# Editing a minibinder against an ArnR1-like protein

The target is an ArnR1-like winged helix-turn-helix domain-containing protein from Archaea.

Target sequence: MSGRRIMQRSRWELILDILGVISDEGRRAKKTRIMKKAYLDWWSFEKYFAKLQERGFVEKIEDPAVGTIYGLTERGKDLQGRLKDVGAILQ

Starting binder sequence: SAAAARRAEPLIDFLRIYDDDMQNYEEPPPPAVAEAEAQGIMPPIAYYFSEEEIRWLLRLVEMLLRLAARAGGFSDEALRFLRRFRRKLRRRL

Predicted structure:
Amino acid sequence: MSGRRIMQRSRWELILDILGVISDEGRRAKKTRIMKKAYLDWWSFEKYFAKLQERGFVEKIEDPAVGTIYGLTERGKDLQGRLKDVGAILQ
Amino acid sequence: SAAAARRAEPLIDFLRIYDDDMQNYEEPPPPAVAEAEAQGIMPPIAYYFSEEEIRWLLRLVEMLLRLAARAGGFSDEALRFLRRFRRKLRRRL
């Protein structure tokens, strides 16, 4: 097992991780899968996931065949890129 | 300019997430976080704000305020938020 798990993340790192998991899943990720791949407990995940939806970065998609899935909005993709750039610059 | 303000909007909304979270921070942490700490289990996030994180946020807010002063086009609401949030961050240093 790789030991690349983050001991403790700041909120911007956590949010970037959530955005990254959703992006990698190609707009087909179930909520629980996103939480698991982001290495988060339910309370922290639910709080930030809800905020990301509320602010229009993550969209809920109701699919008749597979149920509720999630994807990044255009604003969410833009935020992801911006956070990567800003994080590298500001340190 | 309107273009600069539009490009800044995602970052401002991201900062609103932090602001909402800092409002909740003034309350006790959720029992699960407190229990994890008591049991020696590291929570998956830094529930408390480190000085390094506050300084990072402050630099971002100040960058956005400088952009607003140079380019214009930011709404009054966005400017009030940025100035209020800057004050909140400075108080924590």

All structures and effects on binding described here are computational predictions, not measurements.

## Variant 1

What do p.Asp13Lys and p.Ala46Asp do to the starting design?

Prediction: The variant is predicted to bind far worse. Asp13, in the binder's first helix, forms a salt bridge with target Arg75, where lysine probably brings repulsion. In the binder's loop, Asp46 loses the backbone hydrogen bond that alanine makes to target Arg9. Either edit could contribute, and the start remains the working design.

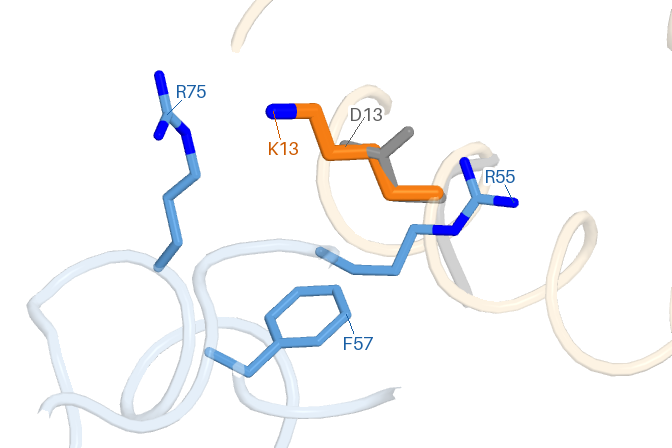
The p.Asp13Lys site, with the old side chain in gray, the new one in orange, and target Arg55, Phe57 and Arg75 in blue. In every panel, a dashed line is a polar contact in that particular model; the text counts only contacts that most of the models share.

## Variant 2

How does the working design respond to p.Asp21Gln and p.Phe49Gln?

Prediction: Much worse binding is predicted. Asp21, in the first helix, forms salt bridges with target Arg11 and Lys47 and a hydrogen bond with Tyr48. Neutral glutamine still touches Lys47 and Tyr48 but cannot pair charges. In the loop, Gln49 hardly reaches target Arg11, against which phenylalanine rests. Both edits thus appear to loosen the hold on that arginine.

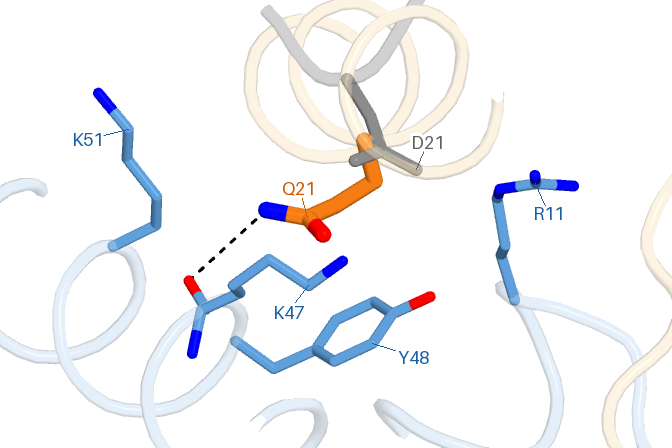
The p.Asp21Gln site with target Arg11, Lys47, Tyr48 and Lys51.

## Variant 3

What follows from p.Glu9Leu with p.Leu60Arg?

Prediction: This pair is predicted to bind far worse, and the binder cannot be placed reliably. Before the edits, its first-helix Glu9 only grazes target Arg75, while its third-helix Leu60 lies against target Leu90. Introducing a charge into that hydrophobic contact is a plausible cause, though the edits are not separated.

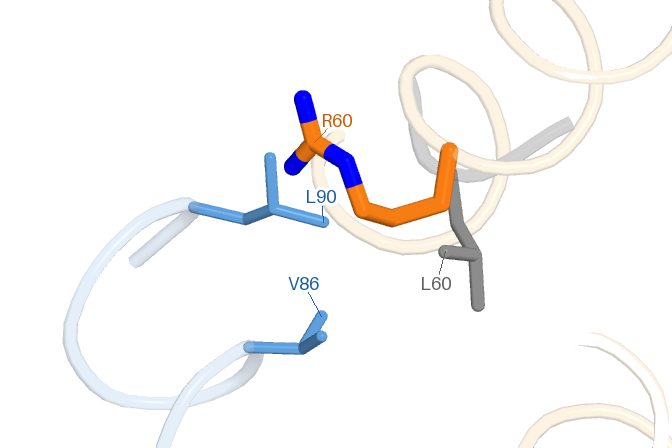
The p.Leu60Arg edit, overlaid on the earlier pose, with target Val86 and Leu90.

## Variant 4

How do p.Asp21Phe and p.Arg59Glu fare?

Prediction: Binding is expected to be far worse, with no dependable bound arrangement. Phenylalanine cannot reproduce binder Asp21's salt bridges to target Arg11 and Lys47. Nor can a glutamate side chain donate a hydrogen bond to target Leu90's backbone in place of third-helix Arg59. Both explanations are inferred from the old contacts.

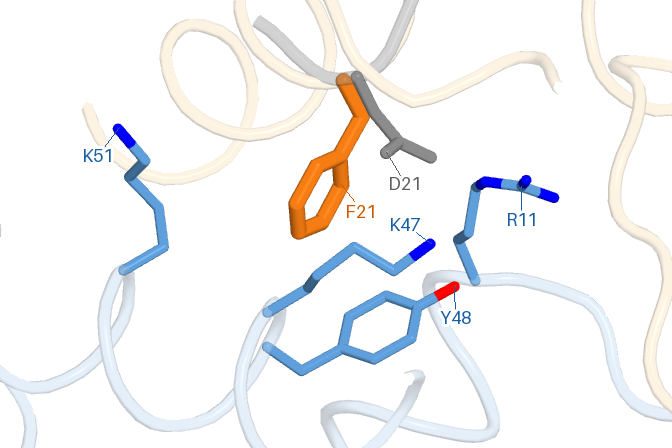
The p.Asp21Phe site with target Arg11, Lys47, Tyr48 and Lys51.

## Variant 5

What is the effect of p.Pro10Met and p.Pro44Asp?

Prediction: The variant is predicted to bind worse. In the first helix, Met10 trades proline's contact with target Leu79 for Phe57 and Asp78. In the loop, Asp44 exchanges target Asp41 for Leu40 and gains a salt bridge to Arg9, but binder Ala46 loses its backbone hydrogen bond to that arginine. Removing the rigid prolines may cost more than the new contacts return.

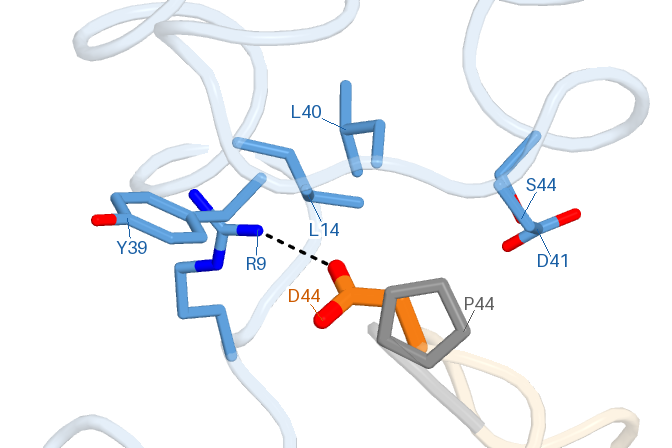
The p.Pro44Asp site with target Arg9, Leu40 and Asp41.

## Variant 6

Where do p.Ile17Glu and p.Arg59Val leave the binder?

Prediction: It is predicted to bind much worse, and its placement is uncertain. First-helix Ile17 nestles among target Ile15, Tyr48, Lys51 and Arg55. Despite the positive charges nearby, glutamate may be costly to bury there. Valine at binder position 59 also lacks arginine's side-chain donor for the backbone of target Leu90.

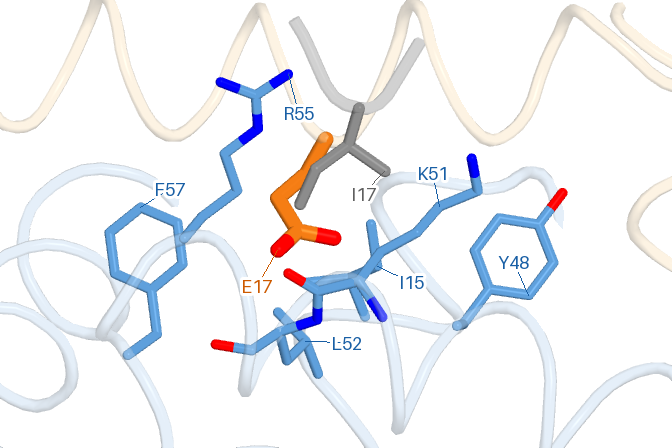
The p.Ile17Glu edit, overlaid on the earlier pose, with target Ile15, Tyr48, Lys51 and Arg55.

## Variant 7

What happens with the neighbouring loop edits p.Ile45Tyr and p.Ala46Tyr?

Prediction: The variant is predicted to bind better, and both edits enter the working design. Binder position 45 gives up target Leu14 and Ser44 and makes a backbone hydrogen bond to Arg11. Position 46 trades its hydrogen bonds to target Arg9 and Arg11 for contact with Lys47. Another backbone bond to Arg11 passes from binder Tyr47 to binder Tyr48, suggesting that the benefit comes from the whole loop resettling.

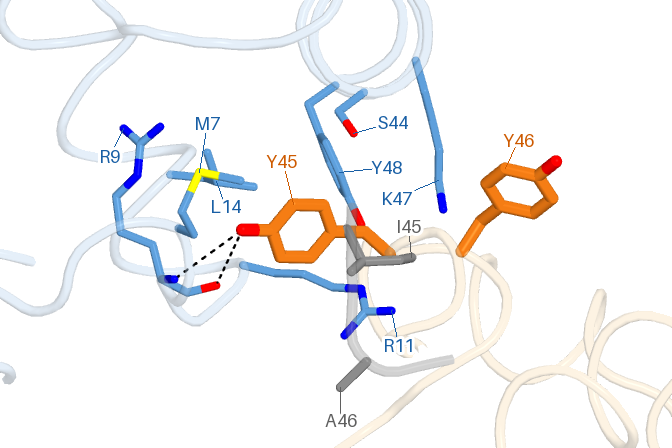
The p.Ile45Tyr and p.Ala46Tyr sites, with the old binder overlaid on the new pose, near target Arg9, Arg11 and Lys47.

## Variant 8

How do p.Leu11Ile and p.Arg16Leu, both in the first helix, affect binding?

Prediction: Far worse binding is predicted. Ile11 keeps leucine's contact with target Arg82 but misses Val86. Leu16 still touches target Arg55 and removes a like charge beside it, yet binder Asp20 loses its salt bridge to that arginine. These losses may outweigh the reduced repulsion, although they do not fully explain so large a drop.

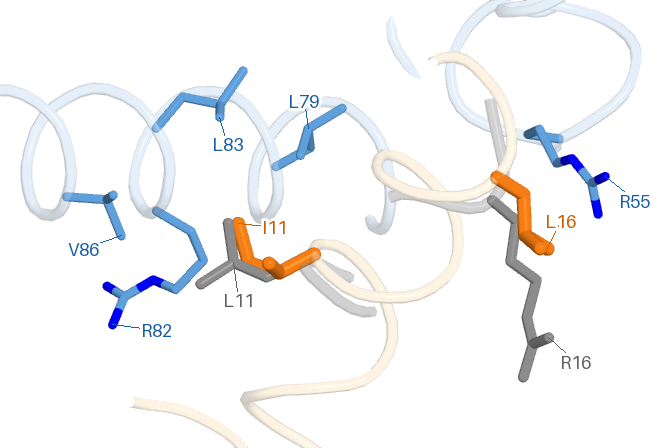
The p.Leu11Ile and p.Arg16Leu sites with target Arg55, Arg82 and Val86.

## Variant 9

What comes of pairing p.Met42Pro with p.Trp56Phe?

Prediction: The pair is predicted to bind worse. Third-helix Trp56 spans target Trp12, Val86 and Leu90, whereas phenylalanine touches Gly87 in place of Val86. The smaller ring may fill this hydrophobic patch less well. Loop residue Pro42 meets target Met7 where methionine only brushes Gln8, and its stiffer backbone could also matter.

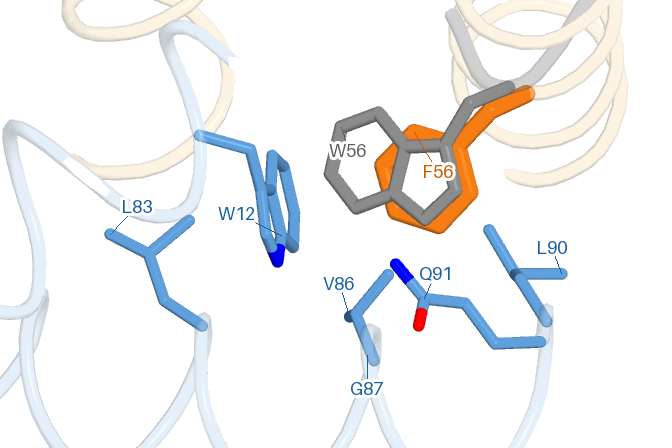
The p.Trp56Phe site with target Trp12, Val86, Gly87 and Leu90.

## Variant 10

How does a variant with p.Arg7Glu and p.Glu53Asp compare?

Prediction: It is predicted to bind about as well, and neither edit is kept. First-helix Glu7 removes a like charge near target Arg82 but scarcely touches that residue. Third-helix Asp53 loses contact with target Ser10 while retaining the salt bridge to Arg11 and the hydrogen bond to its backbone, which may be why shortening is tolerated.

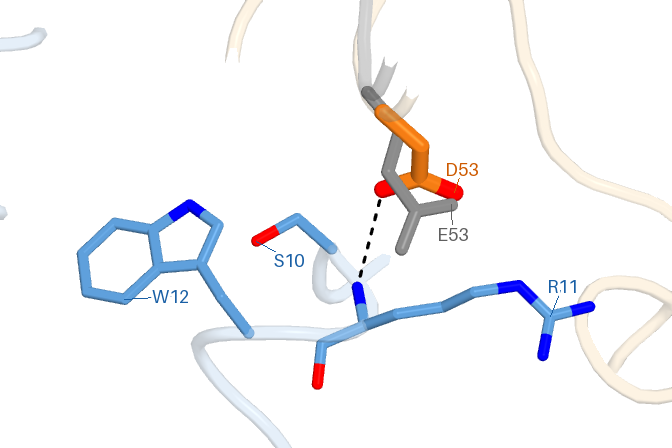
The p.Glu53Asp site with target Ser10, Arg11 and Trp12.

## Variant 11

What do p.Asp21Arg and p.Arg59Asp do together?

Prediction: The variant is expected to bind far worse, and no trustworthy pose emerges. Arginine puts a positive charge where binder Asp21 pairs with target Arg11 and Lys47, probably causing repulsion. Aspartate at binder position 59 lacks both the reach and the hydrogen-bond donor that arginine offers target Leu90.

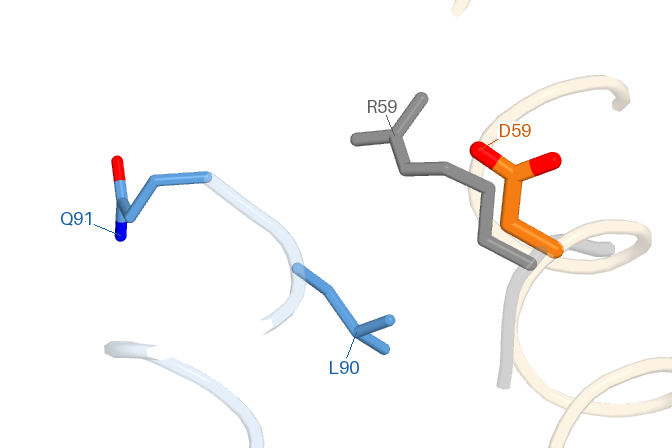
The p.Arg59Asp edit, overlaid on the earlier pose, with target Leu90 and Gln91.

## Variant 12

What is the effect of p.Pro31Glu, in the binder's second helix?

Prediction: Better binding is predicted, and the edit joins the working design. Proline has no lasting target contact, and glutamate only skims target Trp42, so direct contact explains little. Elsewhere, binder Pro28 gains target Trp43, binder Arg7 settles against target Arg82, and binder Ile17 swaps target Tyr48 for Phe57. Replacing proline may let the backbone adjust to a better fit.

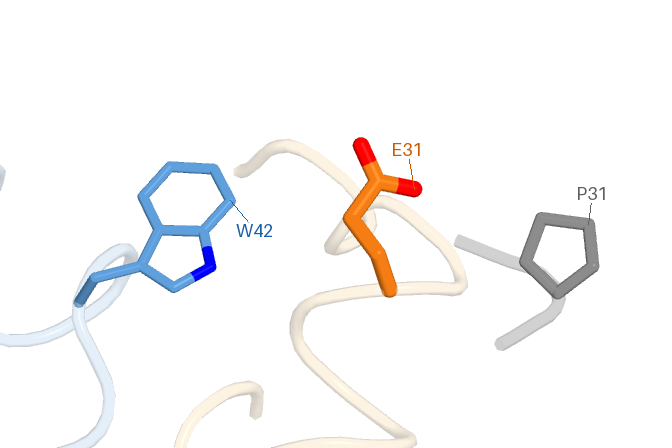
The p.Pro31Glu site, with the old binder overlaid on the new pose, near target Trp42.

## Variant 13

How do p.Ile17Leu and p.Trp56Ile fare?

Prediction: Together they are predicted to make the design bind worse. Binder Leu17 keeps target Lys51 but loses Arg55 and Phe57, while binder Ile56 keeps target Trp12 but loses Val86 and Leu90. Binder Leu57 and Leu60 gain contact with Trp12, but the first helix loses contacts with target Leu79, Arg82 and Val86. Shape and size seem to matter as well as hydrophobicity.

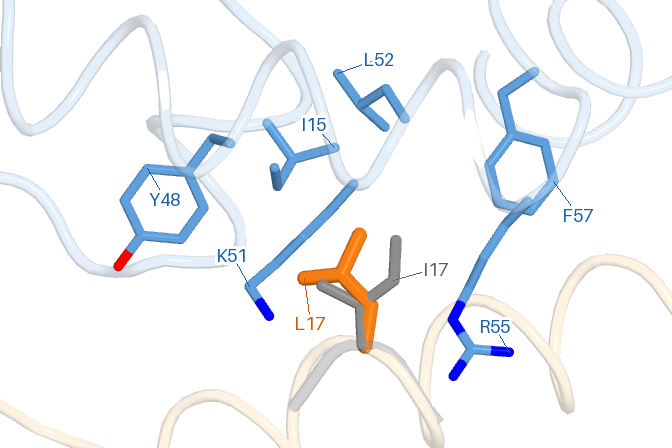
The p.Ile17Leu site with target Lys51, Arg55 and Phe57.

## Variant 14

What follows from p.Tyr18Met with p.Tyr48Arg?

Prediction: The variant is predicted to bind better and becomes the working design. First-helix Met18 stays against target Arg11 but gives up tyrosine's packing and hydrogen bond with Trp12. Loop residue Arg48 loses a backbone hydrogen bond to target Arg11 and hardly touches it. Binder Asp13 gains contact with target Arg55, but the changes are mostly losses and do not explain the improvement.

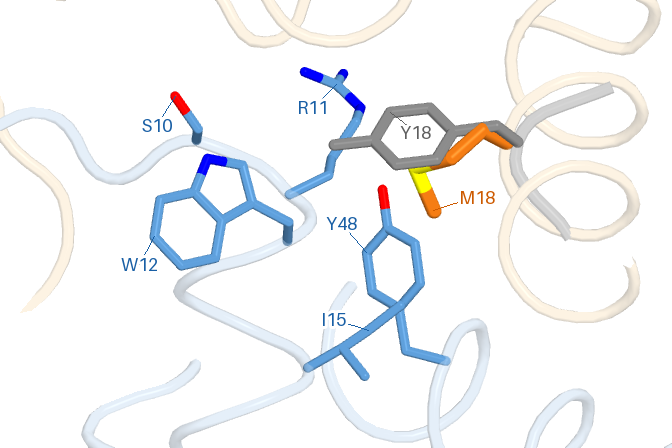
The p.Tyr18Met site with target Arg11, Trp12 and Ile15.

## Variant 15

How does the working design respond to p.Asp13Leu and p.Pro29Ser?

Prediction: Worse binding is expected. Leucine touches target Phe57 and Arg75 but forfeits aspartate's salt bridges to Arg55 and Arg75. A new bridge from binder Glu9 to Arg75 may partly compensate. Loop residue Ser29 loses proline's contact with target Trp43, and binder Glu35 loses its hydrogen bond to target Trp42, so either edit could be responsible.

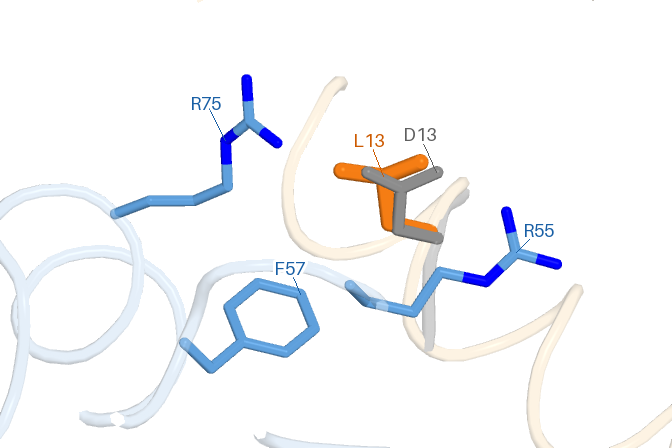
The p.Asp13Leu site with target Arg55, Phe57 and Arg75.

## Variant 16

What happens when p.Tyr45Ile and p.Tyr46Ala restore the starting residues at these loop positions?

Prediction: Predicted binding is essentially unchanged, and the tyrosines stay. Binder Tyr45 rests on target Gln8, whereas isoleucine just brushes Arg11. Neither residue at position 46 has a steady target contact. The earlier benefit of the tyrosines therefore seems to depend on the rest of the binder.

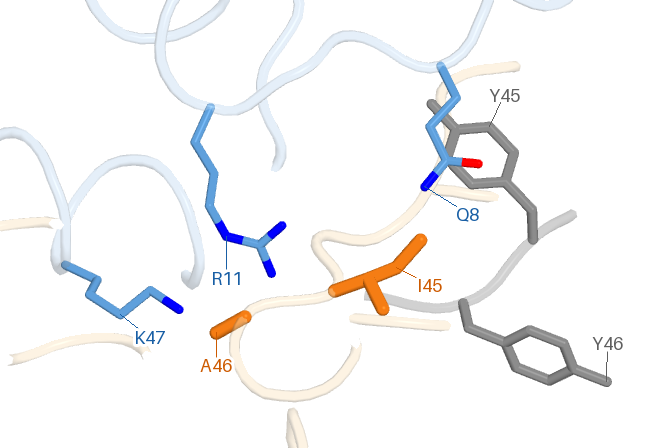
The p.Tyr45Ile and p.Tyr46Ala sites, with the old binder overlaid on the new pose, near target Gln8, Arg11 and Lys47.

## Variant 17

What comes of p.Pro10Ile with p.Pro29Val?

Prediction: This combination is predicted to bind worse. Binder Ile10 keeps target Asp78 and Leu79 and adds Phe57 and Arg75. However, binder Val29 and Pro28 lose target Trp43, and binder Glu35 loses its hydrogen bond to target Trp42. Similar losses accompany serine at position 29, suggesting that proline helps position this segment, though neither variant isolates it.

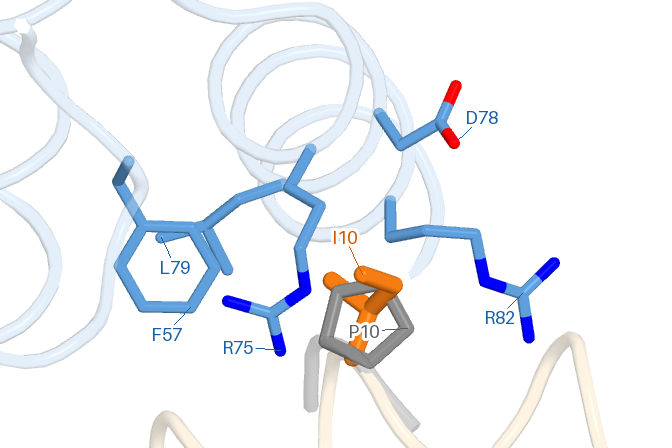
The p.Pro10Ile site with target Phe57, Arg75, Asp78 and Leu79.

## What this target wants from a binder

Variant 14 is the best design overall and is predicted to bind far better than the start, with a confidently modelled interface. It carries p.Tyr18Met, p.Pro31Glu, p.Ile45Tyr, p.Ala46Tyr and p.Tyr48Arg.

Final binder sequence: SAAAARRAEPLIDFLRIMDDDMQNYEEPPPEAVAEAEAQGIMPPYYYRFSEEEIRWLLRLVEMLLRLAARAGGFSDEALRFLRRFRRKLRRRL

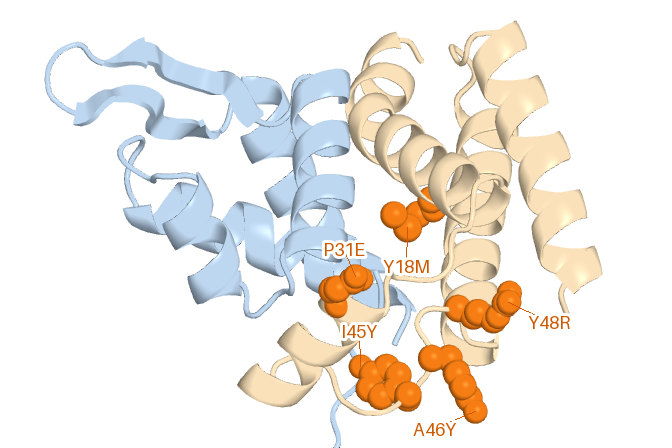
The final complex, with the target in pale blue, the binder in pale orange, and side chains that differ from the start as orange spheres.

The predictions favor acidic side chains facing the target's basic residues: binder Asp13 against Arg55 and Arg75, Asp20 against Lys51, Asp21 against Arg11 and Lys47, and glutamate or aspartate at 53 against Arg11.

They also favor closely fitting hydrophobic residues. Binder Leu11 reaches target Val86, Ile17 fits beside target Phe57, and the unedited Phe14 sits among target Trp12, Ile15, Leu79 and Leu83. Binder Trp56 and Leu60 cover target Val86 and Leu90, while binder Arg59 hydrogen-bonds to the latter's backbone.

Elsewhere in the binder, the predictions favor keeping prolines at 10, 29 and 44, placing glutamate at 31, and combining Met18 with Arg48. Most of this evidence comes from paired edits, but it argues against removing or reversing the charges at 13 and 21, adding charge at 17 or 60, shrinking Trp56, or treating leucine and isoleucine as interchangeable.